The target was a TNase-like domain-containing protein from the Abyssogena phaseoliformis symbiont OG214. Its site combined a helix bearing arginine and lysine side chains, a neighbouring loop, and strands that presented hydrophobic residues and an accessible backbone edge.

Target sequence: MQMRIAGIDTPEIRQKCSKTKFQVIDCGRLSKNYLKQTLQNLPGELLIEPIGIDHYNRVLVRVYKGGVNIGKLMVEVGMAFSYKDTYRKEEELAKEDKSGFWDFYTPPIEPYKWRKKYK

Starting design, a minibinder of 65 residues: MSEREKEVNELVKIFQEDAKDFGIKVPDEIIFKFSEKIVEKYGSVSGLSMVQLAIMFILFLLENN

A model of the two together, with the target as the first chain:
């Protein structure tokens, strides 16, 4: 049974983006590294809370560190996309503020669009 | 080397990095078996995100601490 963080989508295992005109990077690894650093640096307990199973039979979880919703935070800082409307306002603010990968020369495309194009 | 073996090895390298970053010693055999189970269960690593893989590995480590 596949598992995912509720309300967000992040670049895939092989998904690239262009940080600068001449620098292509692994945007999946970028988002992963932010997650790891945040879990290490935030105080408090790590909670991984199952909240349901989606239509595709995936276990949905919420990840908290010291009460901070990590999925929401990742959208707010430009390291994740909102899944549908869950964090759409947070995503739009992150784009407007050029946070995280929204400051890149070519940000990653939405992972579901990437899957269609390169699958 | 088969496509399955290539994907398993790709996951092994990813999880070895994660274990190192967390400061946790995990035997290579354990990482290899976990990686095999992922490829077996999902058929491919395509469509999985790096964040998703990280959370699955953290849960695995917590269950098998």
């Amino acid at each position: 049974m596949q598992m995912r963080i509720a309300g967000i989508d992040t670049p895939e295992i092989r998904q690239k983006c262009s940080k600068t005109k001449f620098q292509v990077i692994d945007c999946g690894r970028l988002s992963k590294n932010y997650l790891k650093q945040t879990l290490q640096n935030l105080p408090g307990e790590l909670l991984i809370e199952p909240i349901g199973i989606d239509h595709y039979n995936r276990v949905l979880v919420r990840v908290y560190k010291g009460g901070v919703n990590i999925g929401k935070l990742m959208v707010e800082v430009g390291m994740a996309f909102s899944y549908k409307d869950t964090y759409r306002k947070e995503e739009e603010l992150a784009k407007e503020d050029k946070s995280g990968f929204w400051d890149f020369y070519t940000p990653p495309i939405e992972p579901y669009k990437w899957r269609k194009k390169y699958k | 080397m088969s496509e399955r073996e290539k994907e398993v090895n790709e996951l092994v390298k990813i999880f070895q990095e994660d274990a190192k970053d967390f400061g946790i010693k995990v035997p290579d055999e354990i990482i290899f078996k976990f990686s095999e189970k992922i490829v077996e269960k999902y058929g491919s690593v395509s469509g999985l995100s790096m964040v998703q893989l990280a959370i699955m590995f953290i849960l695995f480590l917590l269950e098998n601490n």

The binder's first helix began with acidic side chains paired with target Arg14, Arg29, Lys32 and Lys36. Its second helix reached the target's N-terminus, the following loop ran along target Thr10 to Ile13, and its third helix lay across the target's helix and strands. All structures and changes in binding described here were computed, and none was measured experimentally. Each step was made on the best design so far and compared with it.

The first step combined L48T and L53A. Binder Leu48 had shared a backbone hydrogen bond with target Ile13, and Leu53 had rested against the same residue. The predicted effect was strongly negative, and the binder could not be placed reliably. Shrinking both leucines may have removed support for the loop leading into the third helix.

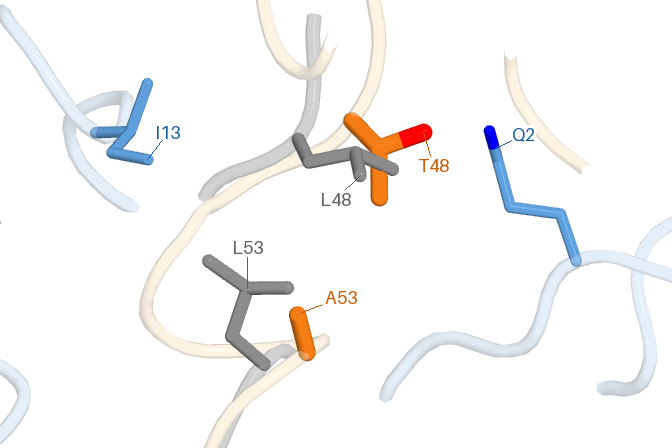
L48T and L53A overlaid on the earlier pose near target Gln2 and Ile13, with old side chains gray, new ones orange and target residues blue. Dashes in these pictures mark polar contacts in a single prediction; only those that persist from model to model count as bonds in the text.

Next came K41D and M50E. Binder Lys41 had hydrogen-bonded to the backbone of target Met1, while Met50 had lain against target Ile13, Gly28, Arg29 and Lys32. The pair came out far ahead in the prediction, and both were carried forward. Glu50 formed salt bridges with target Arg29 and Lys32, and Asp41 made a backbone hydrogen bond to target Gln2. The new charge pairs plausibly outweighed repulsion from nearby target Asp26, although this step did not separate the substitutions.

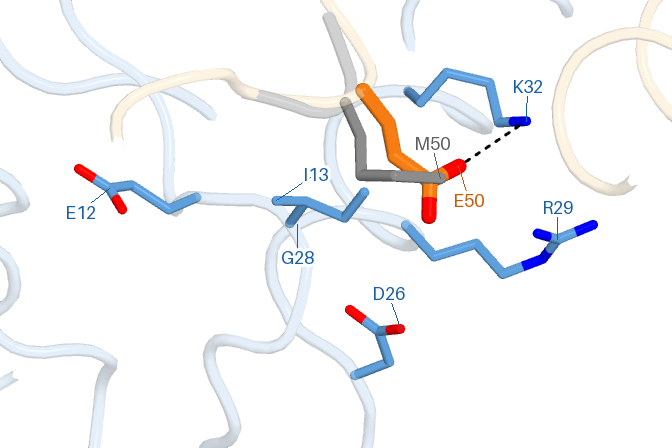
M50E among target Ile13, Asp26, Arg29 and Lys32.

A54L enlarged a third-helix residue that had only grazed target Lys32 and Leu35. The modelled interface improved, and the substitution was kept. Leu54 nestled against target Lys32, Leu35 and Lys36, probably filling space lined by the target's leucine and the hydrocarbon stems of its lysines.

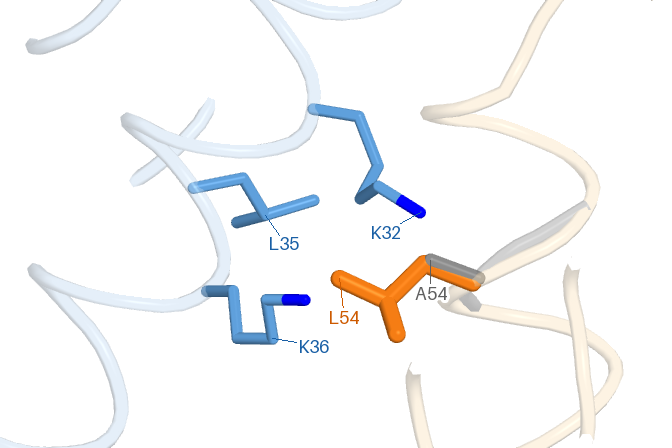
A54L beside target Lys32, Leu35 and Lys36.

L48F, V51P and L53G were tried together. Binder Leu48 had bonded to the backbone of target Ile13, Leu53 had brushed that residue, and Val51 had touched target Thr10, Ser31, Lys32 and Leu35. The variant was inferior by the score. Phe48 added packing against target Ile13, but Pro51 lost target Leu35 and Gly53 made no lasting contact. Proline and glycine may also have destabilized the third helix.

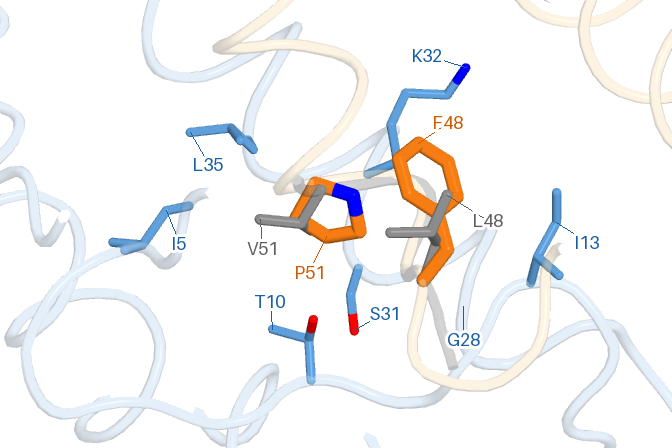
V51P and L48F with target Thr10, Ile13, Ser31, Lys32 and Leu35.

Another step introduced I14M, L54M and I55W. Binder Ile14 had touched target Ile13, Leu54 had met the target helix, and Ile55 had sat among target Met3, Ile5, Leu35, Ile48 and Val63. This was predicted to be very damaging. Both methionines kept their predecessors' partners, whereas Trp55 gained target Leu39 but lost Met3, Ile5 and Leu35. Binder Tyr42 and Met56 also parted from target Met3, suggesting that the bulky ring pushed the binder off that strand.

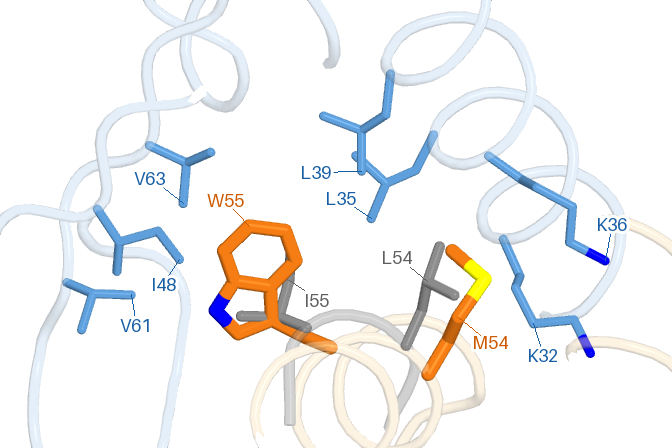
I55W and L54M near target Leu35, Leu39, Ile48 and Val63.

E17Y and L54E replaced binder Glu17, in marginal contact with target Arg29, and Leu54, seated against target Lys32, Leu35 and Lys36. The modelled interface deteriorated sharply. Tyr17 found no stable partner, and Glu54 lost target Lys36 without forming a salt bridge. Despite the surrounding lysines, position 54 appeared to call for a nonpolar side chain.

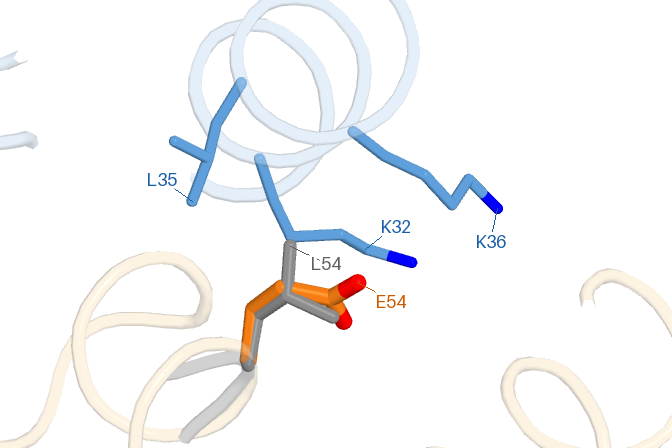
L54E facing target Lys32, Leu35 and Lys36.

E7P, L53E and L54V followed. Binder Glu7 had paired with target Arg14, Leu53 had skimmed target Ile13, and Leu54 had leaned on the target helix. The design fell far behind in the prediction, with no dependable pose from which to read contacts. A proline within a helix, a charge replacing a leucine and the shorter reach of valine could each have contributed.

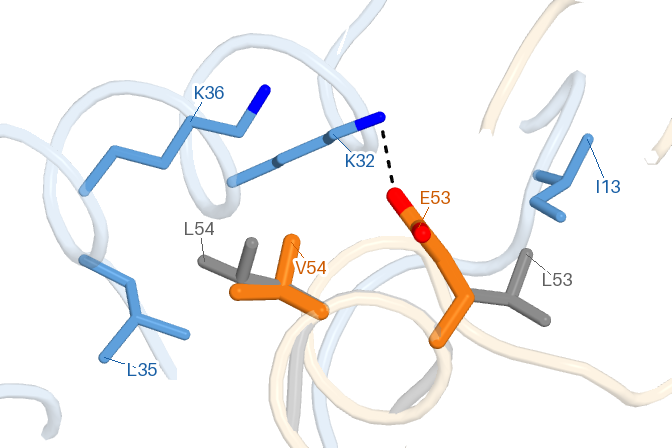
L54V and L53E with target Ile13, Lys32, Leu35 and Lys36.

L11P alone altered a first-helix residue that had scarcely reached target Ile13. Its predicted effect was severely negative. Pro11 had no consistent target contact and nothing changed elsewhere, so the contacts did not explain the result. Proline lacks the backbone hydrogen used in helical bonding and may have disturbed the binder's fold.

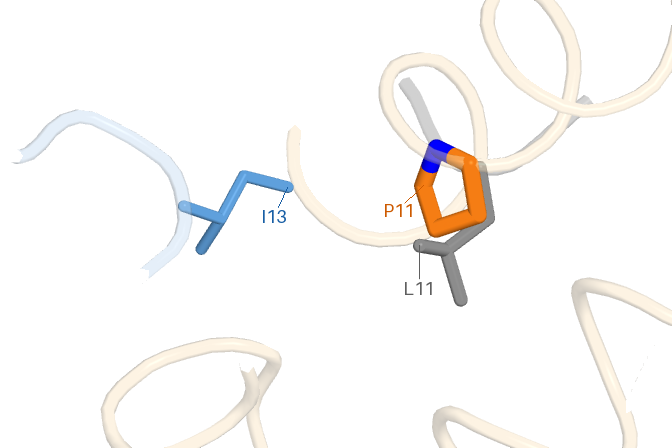
L11P near target Ile13.

L11F, Q52Y and L53I changed two binder leucines at the fringe of target Ile13, along with Gln52, which had hydrogen-bonded to the backbone of target Met3 and touched Arg4. The result was far inferior by the score. Tyr52 bonded to the backbone of target Ile8 instead, Phe11 met target Ile13 as binder Ile14 left it, and binder Ile55 lost target Ile5. Giving up the bond to the strand edge was one possible cost among these shifts.

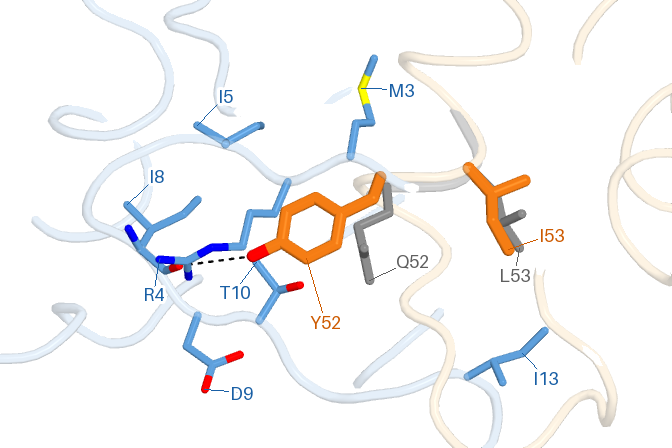
Q52Y and L53I beside target Met3, Arg4, Ile5, Ile8 and Ile13.

The next substitutions were E10T, E50K and L59F. Binder Glu10 had formed a salt bridge with target Arg14, Glu50 had paired with target Arg29 and Lys32, and Leu59 had touched target Ile48. The combination was predicted to be highly damaging. Lys50 paired with target Asp26 but sat near the like charge of Arg29, and Thr10 kept only glancing contact. The lost salt bridges probably outweighed the added packing of Phe59 against target Met1 and Met3.

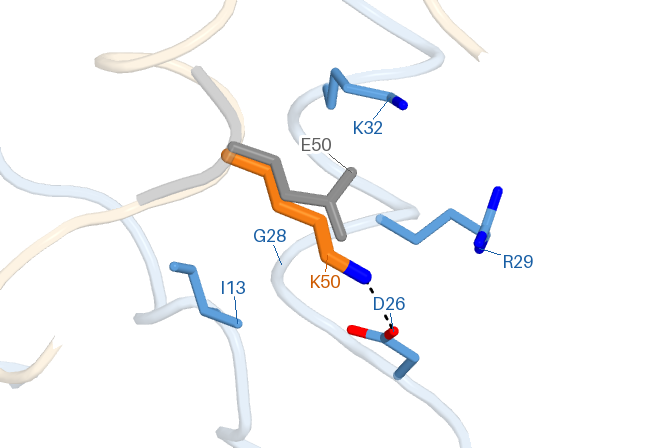
E50K among target Asp26, Arg29 and Lys32.

D21S, E50D and V51Y came as a set. Binder Asp21 had engaged target Lys36 and Gln40, Glu50 had bridged target Arg29 and Lys32, and Val51 had fitted between target Thr10 and the target helix. The variant came out far behind, and its predicted placement was uncertain. Tyrosine may have been too large for that space, while serine removed a charge and aspartate shortened the reach of another.

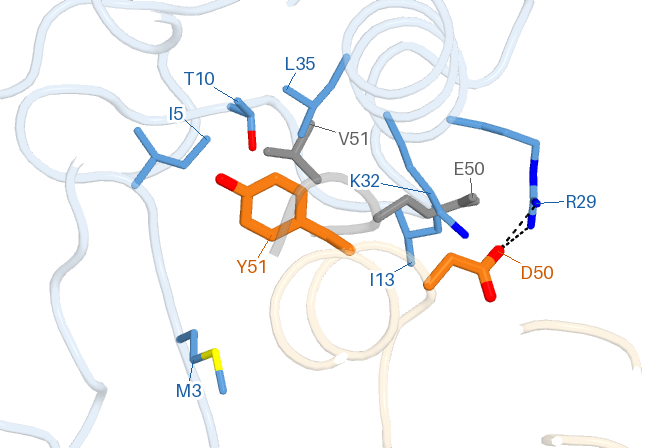
V51Y and E50D near target Thr10, Arg29, Lys32 and Leu35.

E7R, L54N and I55L replaced the binder's Glu7, a partner of target Arg14, and its Leu54 and Ile55, which had covered target Leu35 and its surroundings. The predicted effect was heavily negative, leaving no trustworthy pose. Charge reversal, a polar group at a packing position and altered branching were all possible causes.

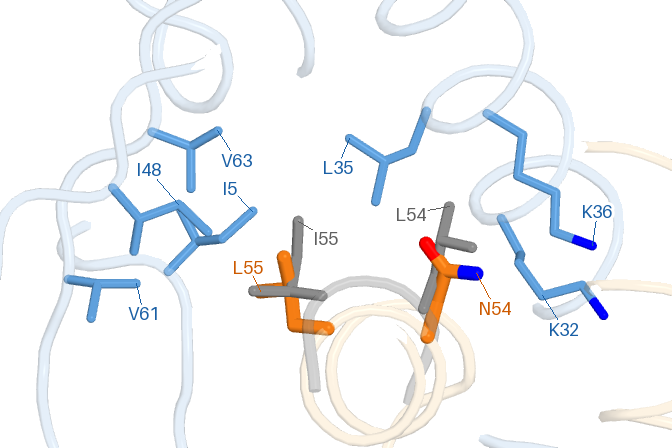
I55L and L54N with target Ile5, Lys32, Leu35, Lys36 and Ile48.

E50I changed only the binder glutamate that had paired with target Arg29 and Lys32. The modelled interface deteriorated greatly. Ile50 touched target Ile13, Gly28 and Lys32, much as the original methionine had, but could form no salt bridge. This suggested that negative charge mattered more here than hydrophobic contact, and that M50E had contributed to the earlier gain.

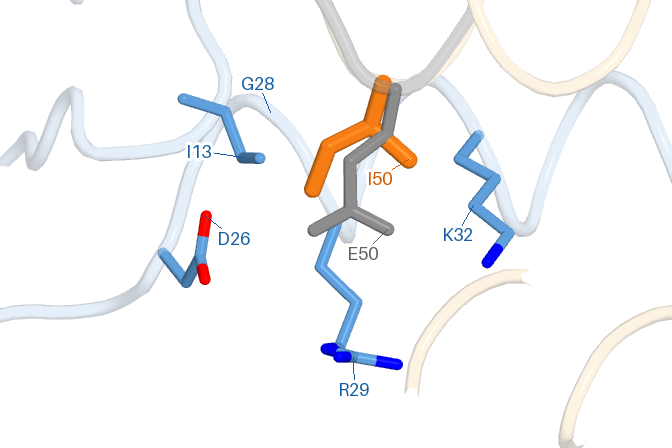
E50I beside target Ile13, Gly28, Arg29 and Lys32.

L54K put a lysine where the binder's leucine had contacted target Lys32, Leu35 and Lys36. By the score, it was much inferior. The binder adopted a different pose, with Lys54 against target Leu46. A positive charge between two target lysines probably made the original arrangement unfavorable.

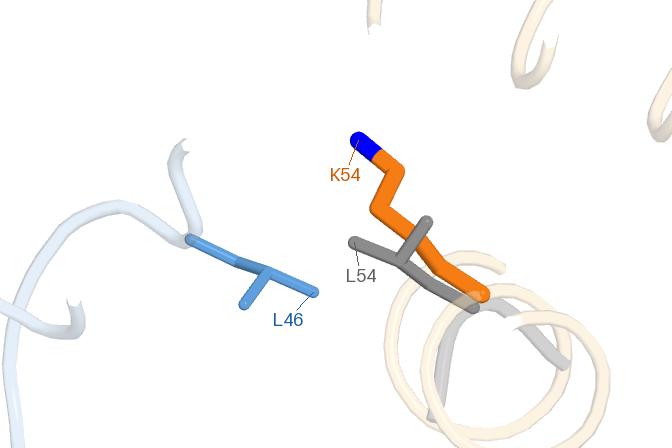
L54K near target Leu46, with the earlier binder overlaid on the variant's pose.

E10S and E17K replaced two first-helix residues: Glu10 had touched target Ile13 and paired with Arg14, and Glu17 had just reached target Arg29. This design came out behind in the prediction. Ser10 hydrogen-bonded to target Arg14, Lys17 had no regular partner, and binder Glu7 also lost its salt bridge. A neutral hydrogen bond seemed a poor replacement for charge pairing at that arginine.

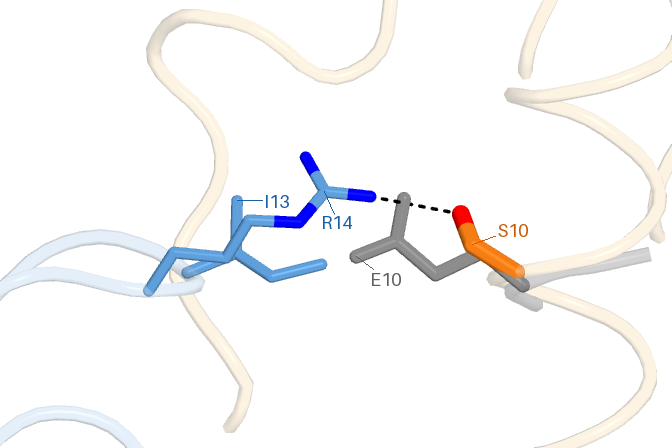
E10S with target Ile13 and Arg14.

D18W exchanged the binder aspartate that had bridged target Lys32 and Lys36 for an aromatic residue. It was predicted to be severely damaging. Trp18 lay against target Lys32, but both salt bridges disappeared, as did the one from binder Glu50 to that lysine. The ring apparently disrupted a shared network of charges.

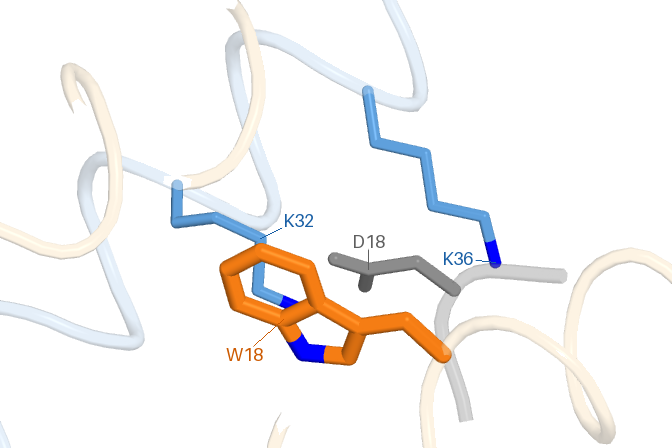
D18W beside target Lys32 and Lys36.

Y42H, V45I and Q52R were made together. Binder Tyr42 and Gln52 had both hydrogen-bonded to the backbone of target Met3, and Val45 had touched target Ile13. The set was predicted to be advantageous, and all three were retained. His42 stayed against target Gln2 but lost the backbone bond, and Ile45 met target Arg14. Arg52 kept its position's bond to target Met3, despite the like charge of nearby target Arg58. Binder Glu7 and Ile14 lost contacts, so the interface offered no clear explanation, and no single substitution could be credited.

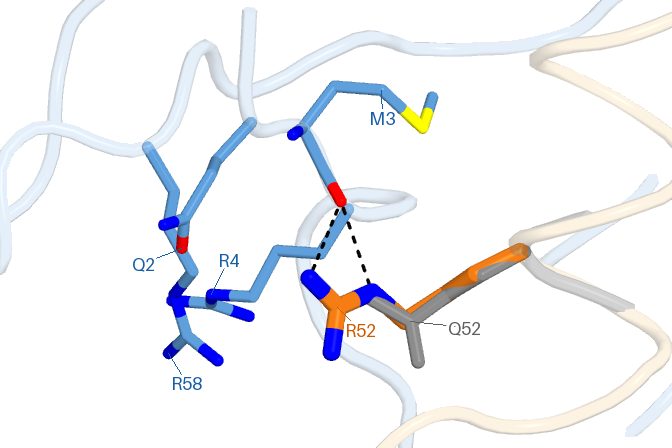
Q52R among target Gln2, Met3, Arg4 and Arg58.

L59R replaced a third-helix leucine that had rested on target Ile48. The predicted effect was negative. Arg59 touched target Met3 instead, and its charge was probably less suited to this hydrophobic patch.

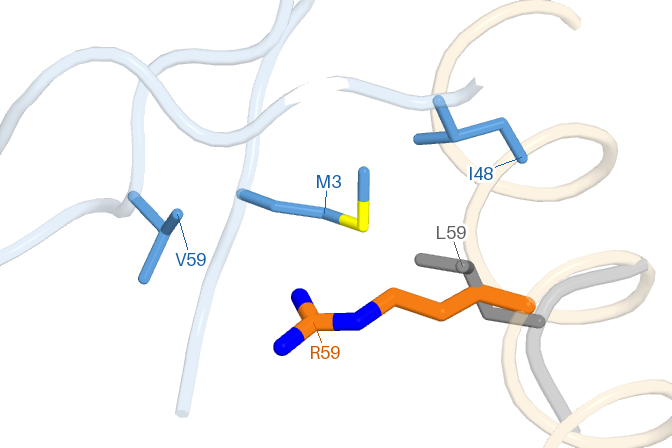
L59R near target Met3, Ile48 and Val59.

The best design overall carried K41D, Y42H, V45I, M50E, Q52R and A54L. It came out far ahead of the starting design, with a confidently predicted interface.

Final sequence: MSEREKEVNELVKIFQEDAKDFGIKVPDEIIFKFSEKIVEDHGSISGLSEVRLLIMFILFLLENN

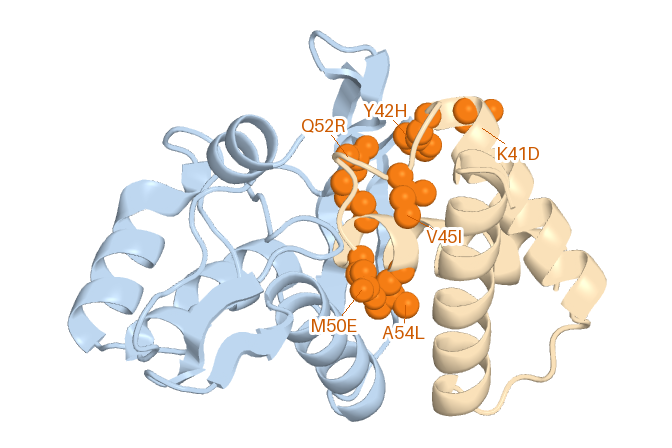
The whole final complex, with the target pale blue, the binder pale orange and side chains that differ from the start as orange spheres.

Taken together, the predictions favored acidic binder residues around an aliphatic centre. Single substitutions gave the clearest support to binder Glu50 facing target Arg29 and Lys32, Asp18 facing target Lys32 and Lys36, Leu54 against the target helix, and Leu59 on target Ile48. Combined substitutions pointed less firmly to acids at binder positions 10 and 21, a compact valine at 51, and isoleucine at 55 among target Met3, Ile5, Leu35 and Ile48. The favored designs also preserved the backbone bond from binder Leu48 to target Ile13, and a hydrogen-bond donor at binder position 52, glutamine or arginine, directed at the backbone of target Met3. The predictions disfavored removing the paired acids, placing charge at binder positions 54 or 59 and putting proline in the helices, and, more tentatively, large aromatic side chains at 51, 52 or 55.